Scientist: The site on this putative NUDIX hydrolase mixes aromatic rings, lysines and a polar loop. How does a nanobody cover the greasy parts while satisfying the polar ones?

The target sequence is: MSVKNFVRVIIQNEKGELLVIFEKKWNCWVFPGGKIEPNEAPLEAAKREAFEETNLVIEDLEIVAEKVFSGKNQSCIGYLVKVNRYSGEVKNKELEKIADIKFKQIDYEFAVNRLFYAIEF

The starting nanobody is: EVQLQASGGGLVQAGGSLRLSCAASGRTDGINAMAWFRQAPGKEREFVTAIDVRDGKTSYTDSVKGRFTISRDNAKNTVYLEMNSLKPEDTAVYYCATLVFDDDEDDDDFSLENYWGQGTQVTVSS

Predicted structure:
């Protein structure tokens, strides 16, 4: 029936570390991101979610992976978006949903090849 | 709810081999990936390897590449971790985990959840 689509963003600092958030609902670390809204393109959702969750303005974006997740009755598409430029300072802007935000050393190839967009721990 | 039963741990000499298994039961329809994590004393739990249930694509943390192999048996909802050339640094409790897409959710948020097994101890002596 309907496909629930979402984006996750890879934001890398000068040390090569990737930005991750700890979502209370999922009780795990994930890349910043979330559901794509109606009439919203994946890259638009990436910009919105990054700002809403982390205060960062992201630019120069490209989709580097997409993956279908399937349940019994329906499926969704997750898009992994590489961020080539960002500005601003990281700030937790959704304290009720996000417990922590930090840059963490995660291998970039591993992140892209993980194929699911919850990053552990 | 998904229940995970991990087994196959034990004591082995450096250079030896072990095979871990993890069987999934319960609501397994939405399993999209299965993975192994490990936690050594005094350290954070870390990712070891994962396999995508649909296309079989695998991933490994760098420290185990070439030594560990993940595989699965779809008929049994079971994954295996073949561990070769074991080192004392591999000593840890190994946890099996699943990524589950739950499409019985009432709201529009994505429903991707991790389920965890009890863990099995692997000890590699020098």
């Amino acid at each position: 029936m309907s496909v629930k689509n979402f984006v996750r963003v890879i934001i890398q600092n000068e040390k090569g570390e990737l930005l991750v958030i700890f979502e209370k609902k999922w009780n795990c670390w994930v890349f910043p991101g979330g559901k794509i809204e109606p009439n919203e393109a994946p890259l638009e959702a990436a910009k919105r979610e990054a700002f809403e969750e982390t205060n960062l303005v992201i630019e120069d974006l490209e989709i580097v992976a997409e993956k279908v997740f399937s349940g019994k009755n329906q499926s969704c598409i997750g898009y992994l978006v590489k961020v080539n430029r960002y500005s601003g300072e990281v700030k937790n802007k959704e304290l009720e949903k996000i417990a922590d935000i930090k840059f963490k050393q995660i291998d970039y190839e591993f992140a892209v090849n993980r194929l699911f967009y919850a990053i552990e721990f | 709810e998904v229940q995970l039963q991990a087994s196959g741990g034990g004591l082995v000499q450096a250079g030896g081999s072990l095979r871990l298994s993890c069987a999934a039961s319960g609501r397994t329809d939405g399993i999209n990936a299965m993975a192994w994590f490990r936690q050594a004393p005094g350290k954070e739990r870390e990712f070891v390897t994962a396999i995508d249930v649909r296309d079989g694509k695998t991933s490994y943390t760098d420290s185990v590449k070439g030594r560990f192999t993940i595989s699965r048996d779809n008929a049994k909802n079971t994954v295996y971790l073949e561990m070769n050339s074991l080192k004392p640094e591999d000593t840890a409790v190994y946890y099996c985990a699943t990524l589950v897409f739950d499409d019985d959710e009432d709201d529009d948020d994505f429903s991707l959840e991790n389920y965890w097994g009890q863990g099995t101890q692997v000890t590699v002596s020098s």

Colleague: We can compare each variant with the reference, the best design so far. All structures and binding effects here are computed, not measured. Numbering is sequential along each chain, not an antibody scheme.

Scientist: Binder N32, in CDR1, touches target F69 and hydrogen-bonds to the S70 backbone. Does N32D outperform the start?

Colleague: No, it is predicted to underperform. Aspartate gains a salt bridge to target K67, but both it and binder R54 lose their bonds to S70, which probably matter more.

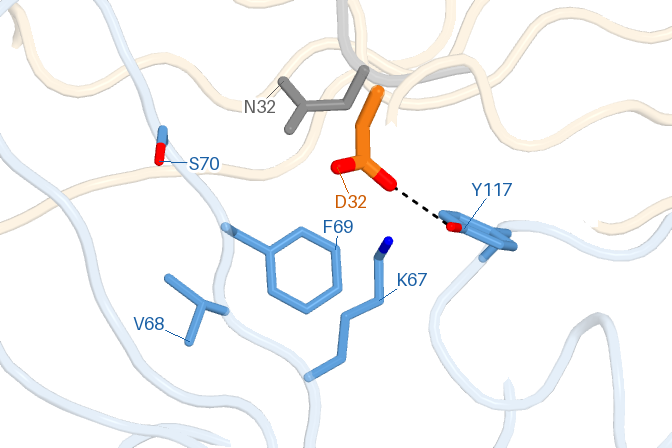
N32D near target K67, F69 and S70, with the old side chain gray, the new one orange and target residues blue. Dashes in these pictures mark polar contacts in a single prediction; a bond that most other predictions lack is treated as absent in the text.

Scientist: Binder F110, in CDR3, lies against target F6, R8 and W26. Does binding drop with F110W?

Colleague: No, predicted binding rises, making this the reference. Tryptophan meets target V3, K4, F6, K35 and C76, with hydrogen bonds to K35 and the K4 backbone. The larger ring plausibly fills this patch better.

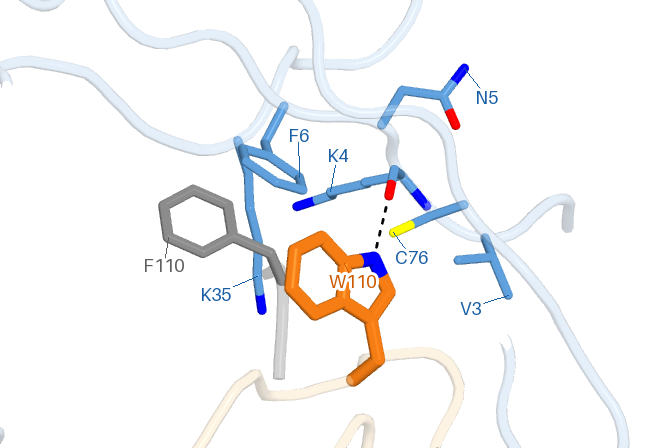
F110W near target K4, F6 and K35, with the old binder laid onto the new pose.

Scientist: Binder N114, in CDR3, only grazes target W26, C28 and A118. Characterise the outcome of N114M.

Colleague: Improved binding is predicted, so the swap stays. Methionine settles against target W26, likely a better companion for that ring than an amide. Binder L99 also reaches W26 and binder E44 pairs with target K102, although binder W110 loses some contacts.

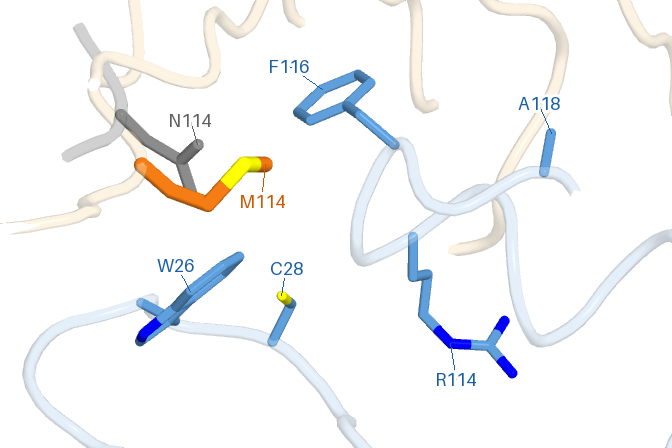
N114M near target W26, C28 and A118.

Scientist: Binder D107, in CDR3, holds target K4 through a salt bridge and a backbone hydrogen bond. Does D107S give the target a stronger partner?

Colleague: No, an equivalent one in the prediction, so the reference stands. Serine makes no lasting contact, suggesting that this salt bridge is dispensable.

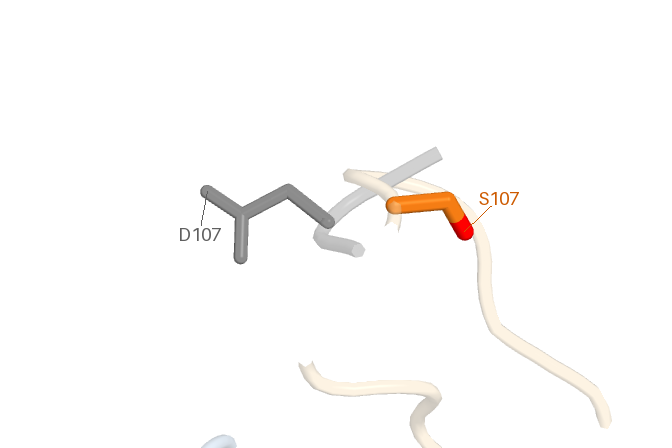
D107S, with the old binder laid onto the new pose and no target residue close enough to draw.

Scientist: Binder M114 rests on target W26. How does M114Y affect the bound state?

Colleague: The modelled complex is destabilised. Tyrosine keeps target W26, adds Y117 and A118, and bonds to the A118 backbone, so the contacts don't explain the loss.

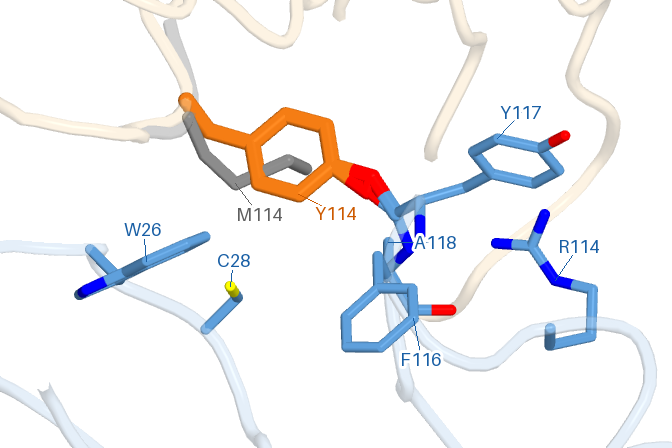
M114Y near target W26, Y117 and A118.

Scientist: Take A35M in CDR1, D55S in CDR2, and D102H and D107S in CDR3. Binder A35 and D102 have no steady partners, D55 grazes target K67, and D107 holds target K4. Does this variant outperform the reference?

Colleague: Yes, it is predicted to, and all four swaps carry forward. M35 reaches target Y117 and the S107 backbone bonds to target Q74, while S55 and H102 make no steady contact. Binder D103 and D109 gain bonds to target N73 and Q74, respectively. Added packing and a better-held loop may help, but no single swap can take the credit.

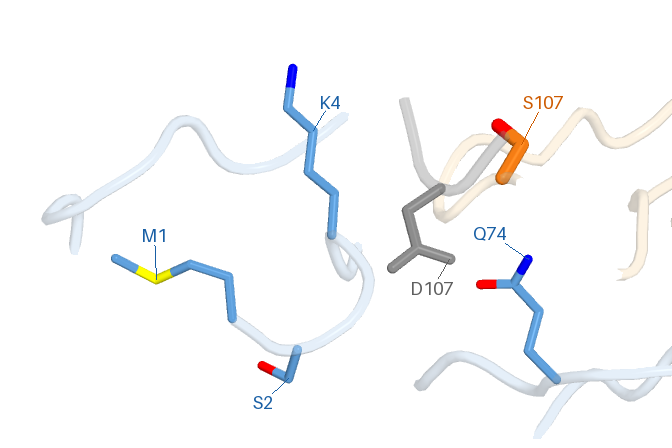
D107S near target K4 and Q74.

Scientist: Binder D52, in CDR2, pairs with target K67. In CDR3, D108 grazes target V3 and Q74, D109 bonds to Q74, and L112 touches target F6 and F69 and bonds to W26. Does binding fall with D52R, D108G, D109L and L112K together?

Colleague: Yes, predicted binding falls sharply. No reliable pose emerges, so the new contacts are unknown. Arginine facing a lysine, or lysine among aromatic rings, could be costly, but the swaps can't be separated.

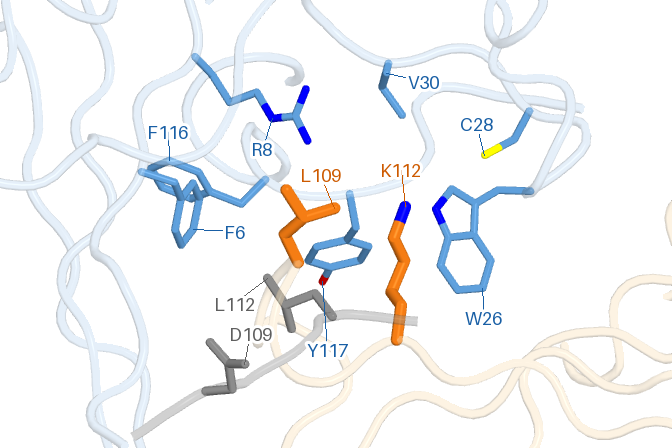
L112K and D109L, with target F6, R8 and W26.

Scientist: Characterise D52N alone, which removes the binder's charge opposite target K67.

Colleague: Impaired binding is predicted. Asparagine only brushes target F121, the pose shifts, and binder A33 and F37 lose contacts. The salt bridge probably helps position the nanobody.

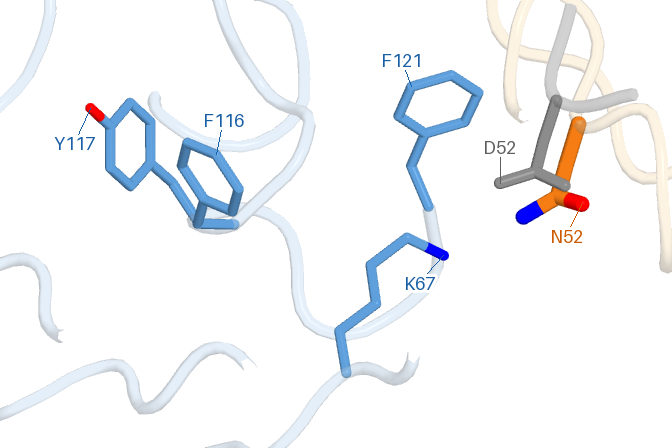
D52N, with target K67, Y117 and F121.

Scientist: Consider D52W, L99I, E105N and W110I. Binder D52 pairs with target K67; in CDR3, L99 touches target W26 and F69, E105 grazes target N73, and W110 fills the patch around target F6. Is this a stronger partner?

Colleague: No, it is expected to be weaker. The pose shifts, and W52 lies against target K67 and F69 without a salt bridge. I99 keeps only F69, N105 has no steady partner, and I110 keeps only target V3. Any of these losses might contribute.

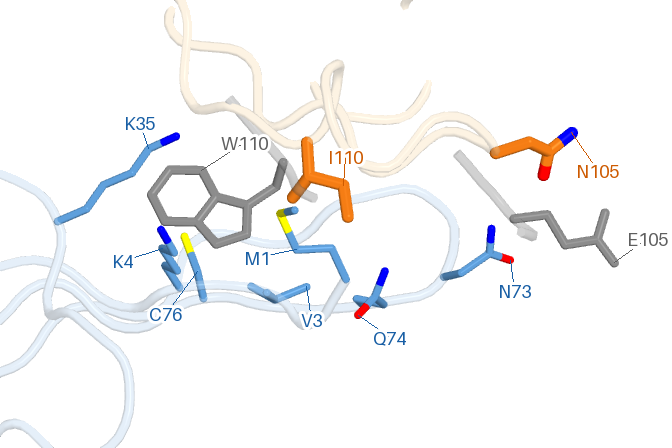
W110I and E105N, with target V3, K35 and N73.

Scientist: Binder D103, in CDR3, sits against target G71, N73 and Q74, bonding to the N73 side chain and the backbone of N73 and Q74. What does D103L do to the bound state?

Colleague: It is greatly destabilised in the prediction. Leucine merely touches target Q74, and binder S107 and D109 lose their bonds there too. A hydrocarbon side chain cannot accept hydrogen bonds, so the network around this loop probably unravels.

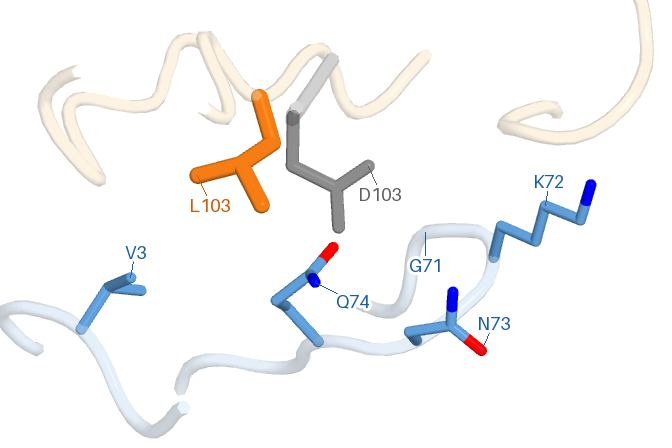
D103L near target G71, N73 and Q74.

Scientist: Binder W110 contacts target V3, K4, F6, K35 and C76. Does reverting it with W110F outperform the reference?

Colleague: No, it is predicted to underperform. Phenylalanine loses target V3, F6 and the bond to the K4 backbone. That suggests a role for both tryptophan's breadth and its ring NH.

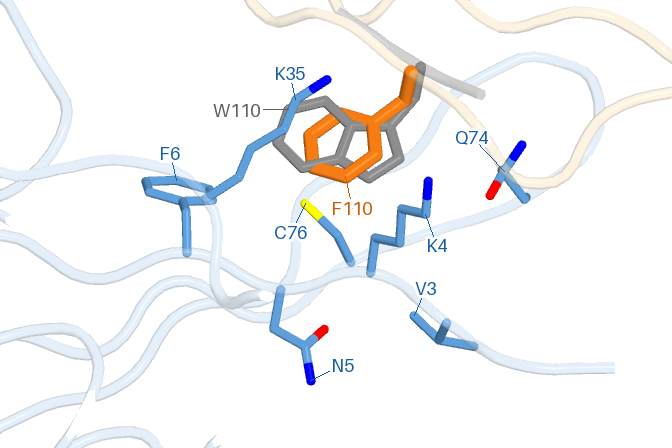
W110F near target V3, K4, F6 and K35.

Scientist: In CDR1, binder D29 touches target K72 and A33 touches target Y117. In CDR3, F101 spans target F69 to G71 and Q74 to C76, and S107 bonds to Q74. Does binding drop with D29L, A33L, F101I and S107G?

Colleague: Yes, computed binding drops. Both leucines keep the old partners, but I101 loses target Q74 and S75, and G107 loses its bond. Thinner coverage of that loop is one possible cause, though no swap is isolated.

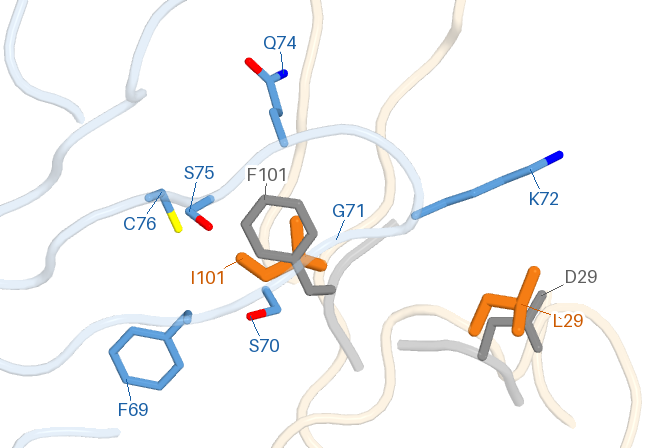
F101I and D29L near target F69, K72 and Q74.

Scientist: Binder A50, in CDR2, touches target Y117. Characterise A50V.

Colleague: Predicted binding is essentially unchanged, so alanine stays. Valine meets the same ring, and its extra bulk seems tolerated without benefit.

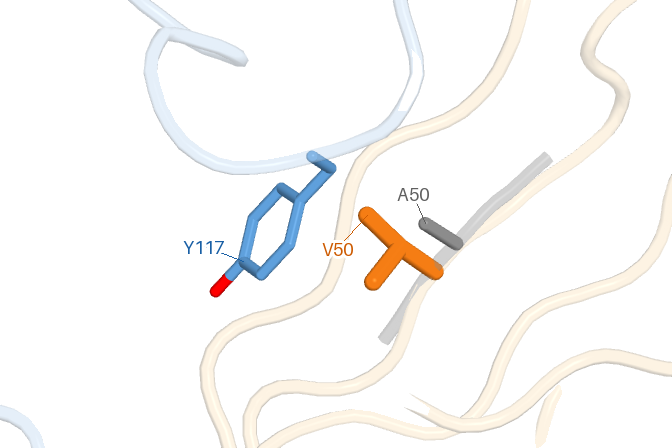
A50V beside target Y117.

Scientist: Binder L99 contacts target W26 and F69. Does L99K make a stronger partner?

Colleague: No, a weaker one by prediction. Lysine keeps F69 but loses W26, and bonds to target N73 and Q74 disappear elsewhere. These rings probably prefer a branched, uncharged neighbour shaped like leucine.

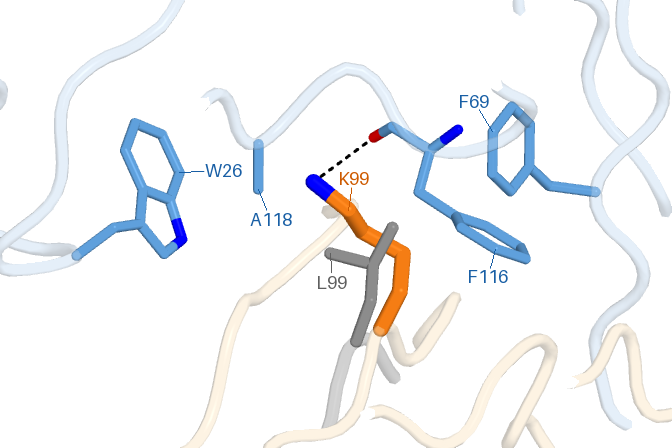
L99K near target W26 and F69.

Scientist: Binder I51, in CDR2, has no lasting target contact. How does I51V affect the bound state?

Colleague: It is about unaltered in the model, and the swap isn't kept. Valine also has no steady partner, which probably explains the indifference.

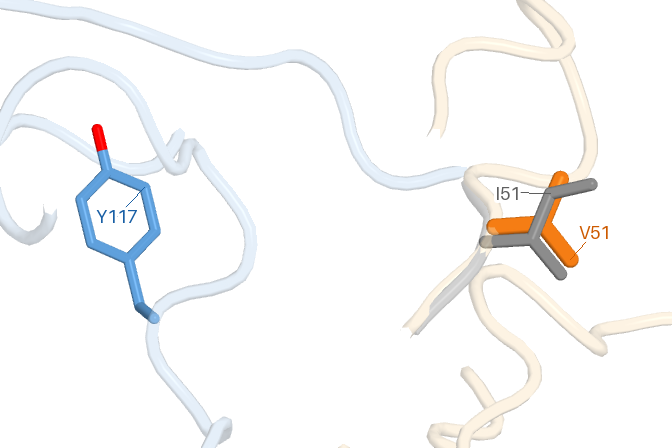
I51V, with target Y117.

Scientist: Which design is best overall?

Colleague: The one carrying A35M, D55S, D102H, D107S, F110W and N114M. It is predicted to bind far better than the start, with a confidently modelled interface.

Its sequence is: EVQLQASGGGLVQAGGSLRLSCAASGRTDGINAMMWFRQAPGKEREFVTAIDVRSGKTSYTDSVKGRFTISRDNAKNTVYLEMNSLKPEDTAVYYCATLVFHDDEDSDDWSLEMYWGQGTQVTVSS

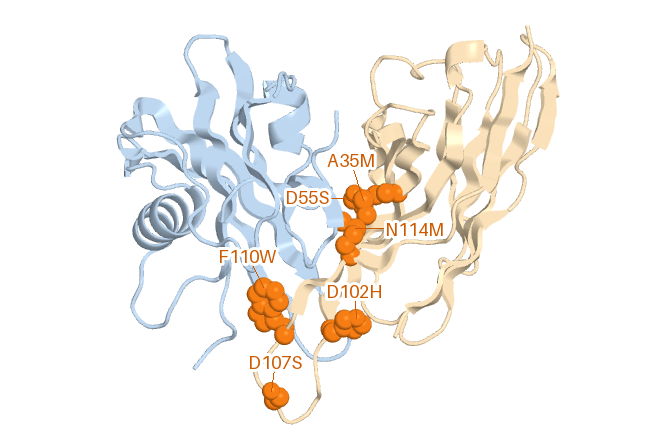
The final complex, with the target pale blue, the binder pale orange and side chains that differ from the start as orange spheres.

Scientist: What does this target want from a binder?

Colleague: The predictions favor fitted hydrophobic side chains in CDR3: tryptophan at 110 against target K4 and F6, methionine at 114 on target W26, and leucine at 99 against W26 and F69. Binder F101, L112 and M35 add packing, though their swaps come only in groups. Framework residues F37, E44, R45, F47 and W116 extend the interface but are untested.

They also favor specific polar anchors: aspartate at 103 for the target's N73 and Q74, aspartate at 52 for its K67, and asparagine at 32 for its S70 backbone. Binder positions 50, 51 and 107 tolerate the modest single swaps tried. The predictions argue against replacing those anchors, shrinking 110, putting lysine at 99 or tyrosine at 114, and assuming that an extra contact or salt bridge means tighter binding.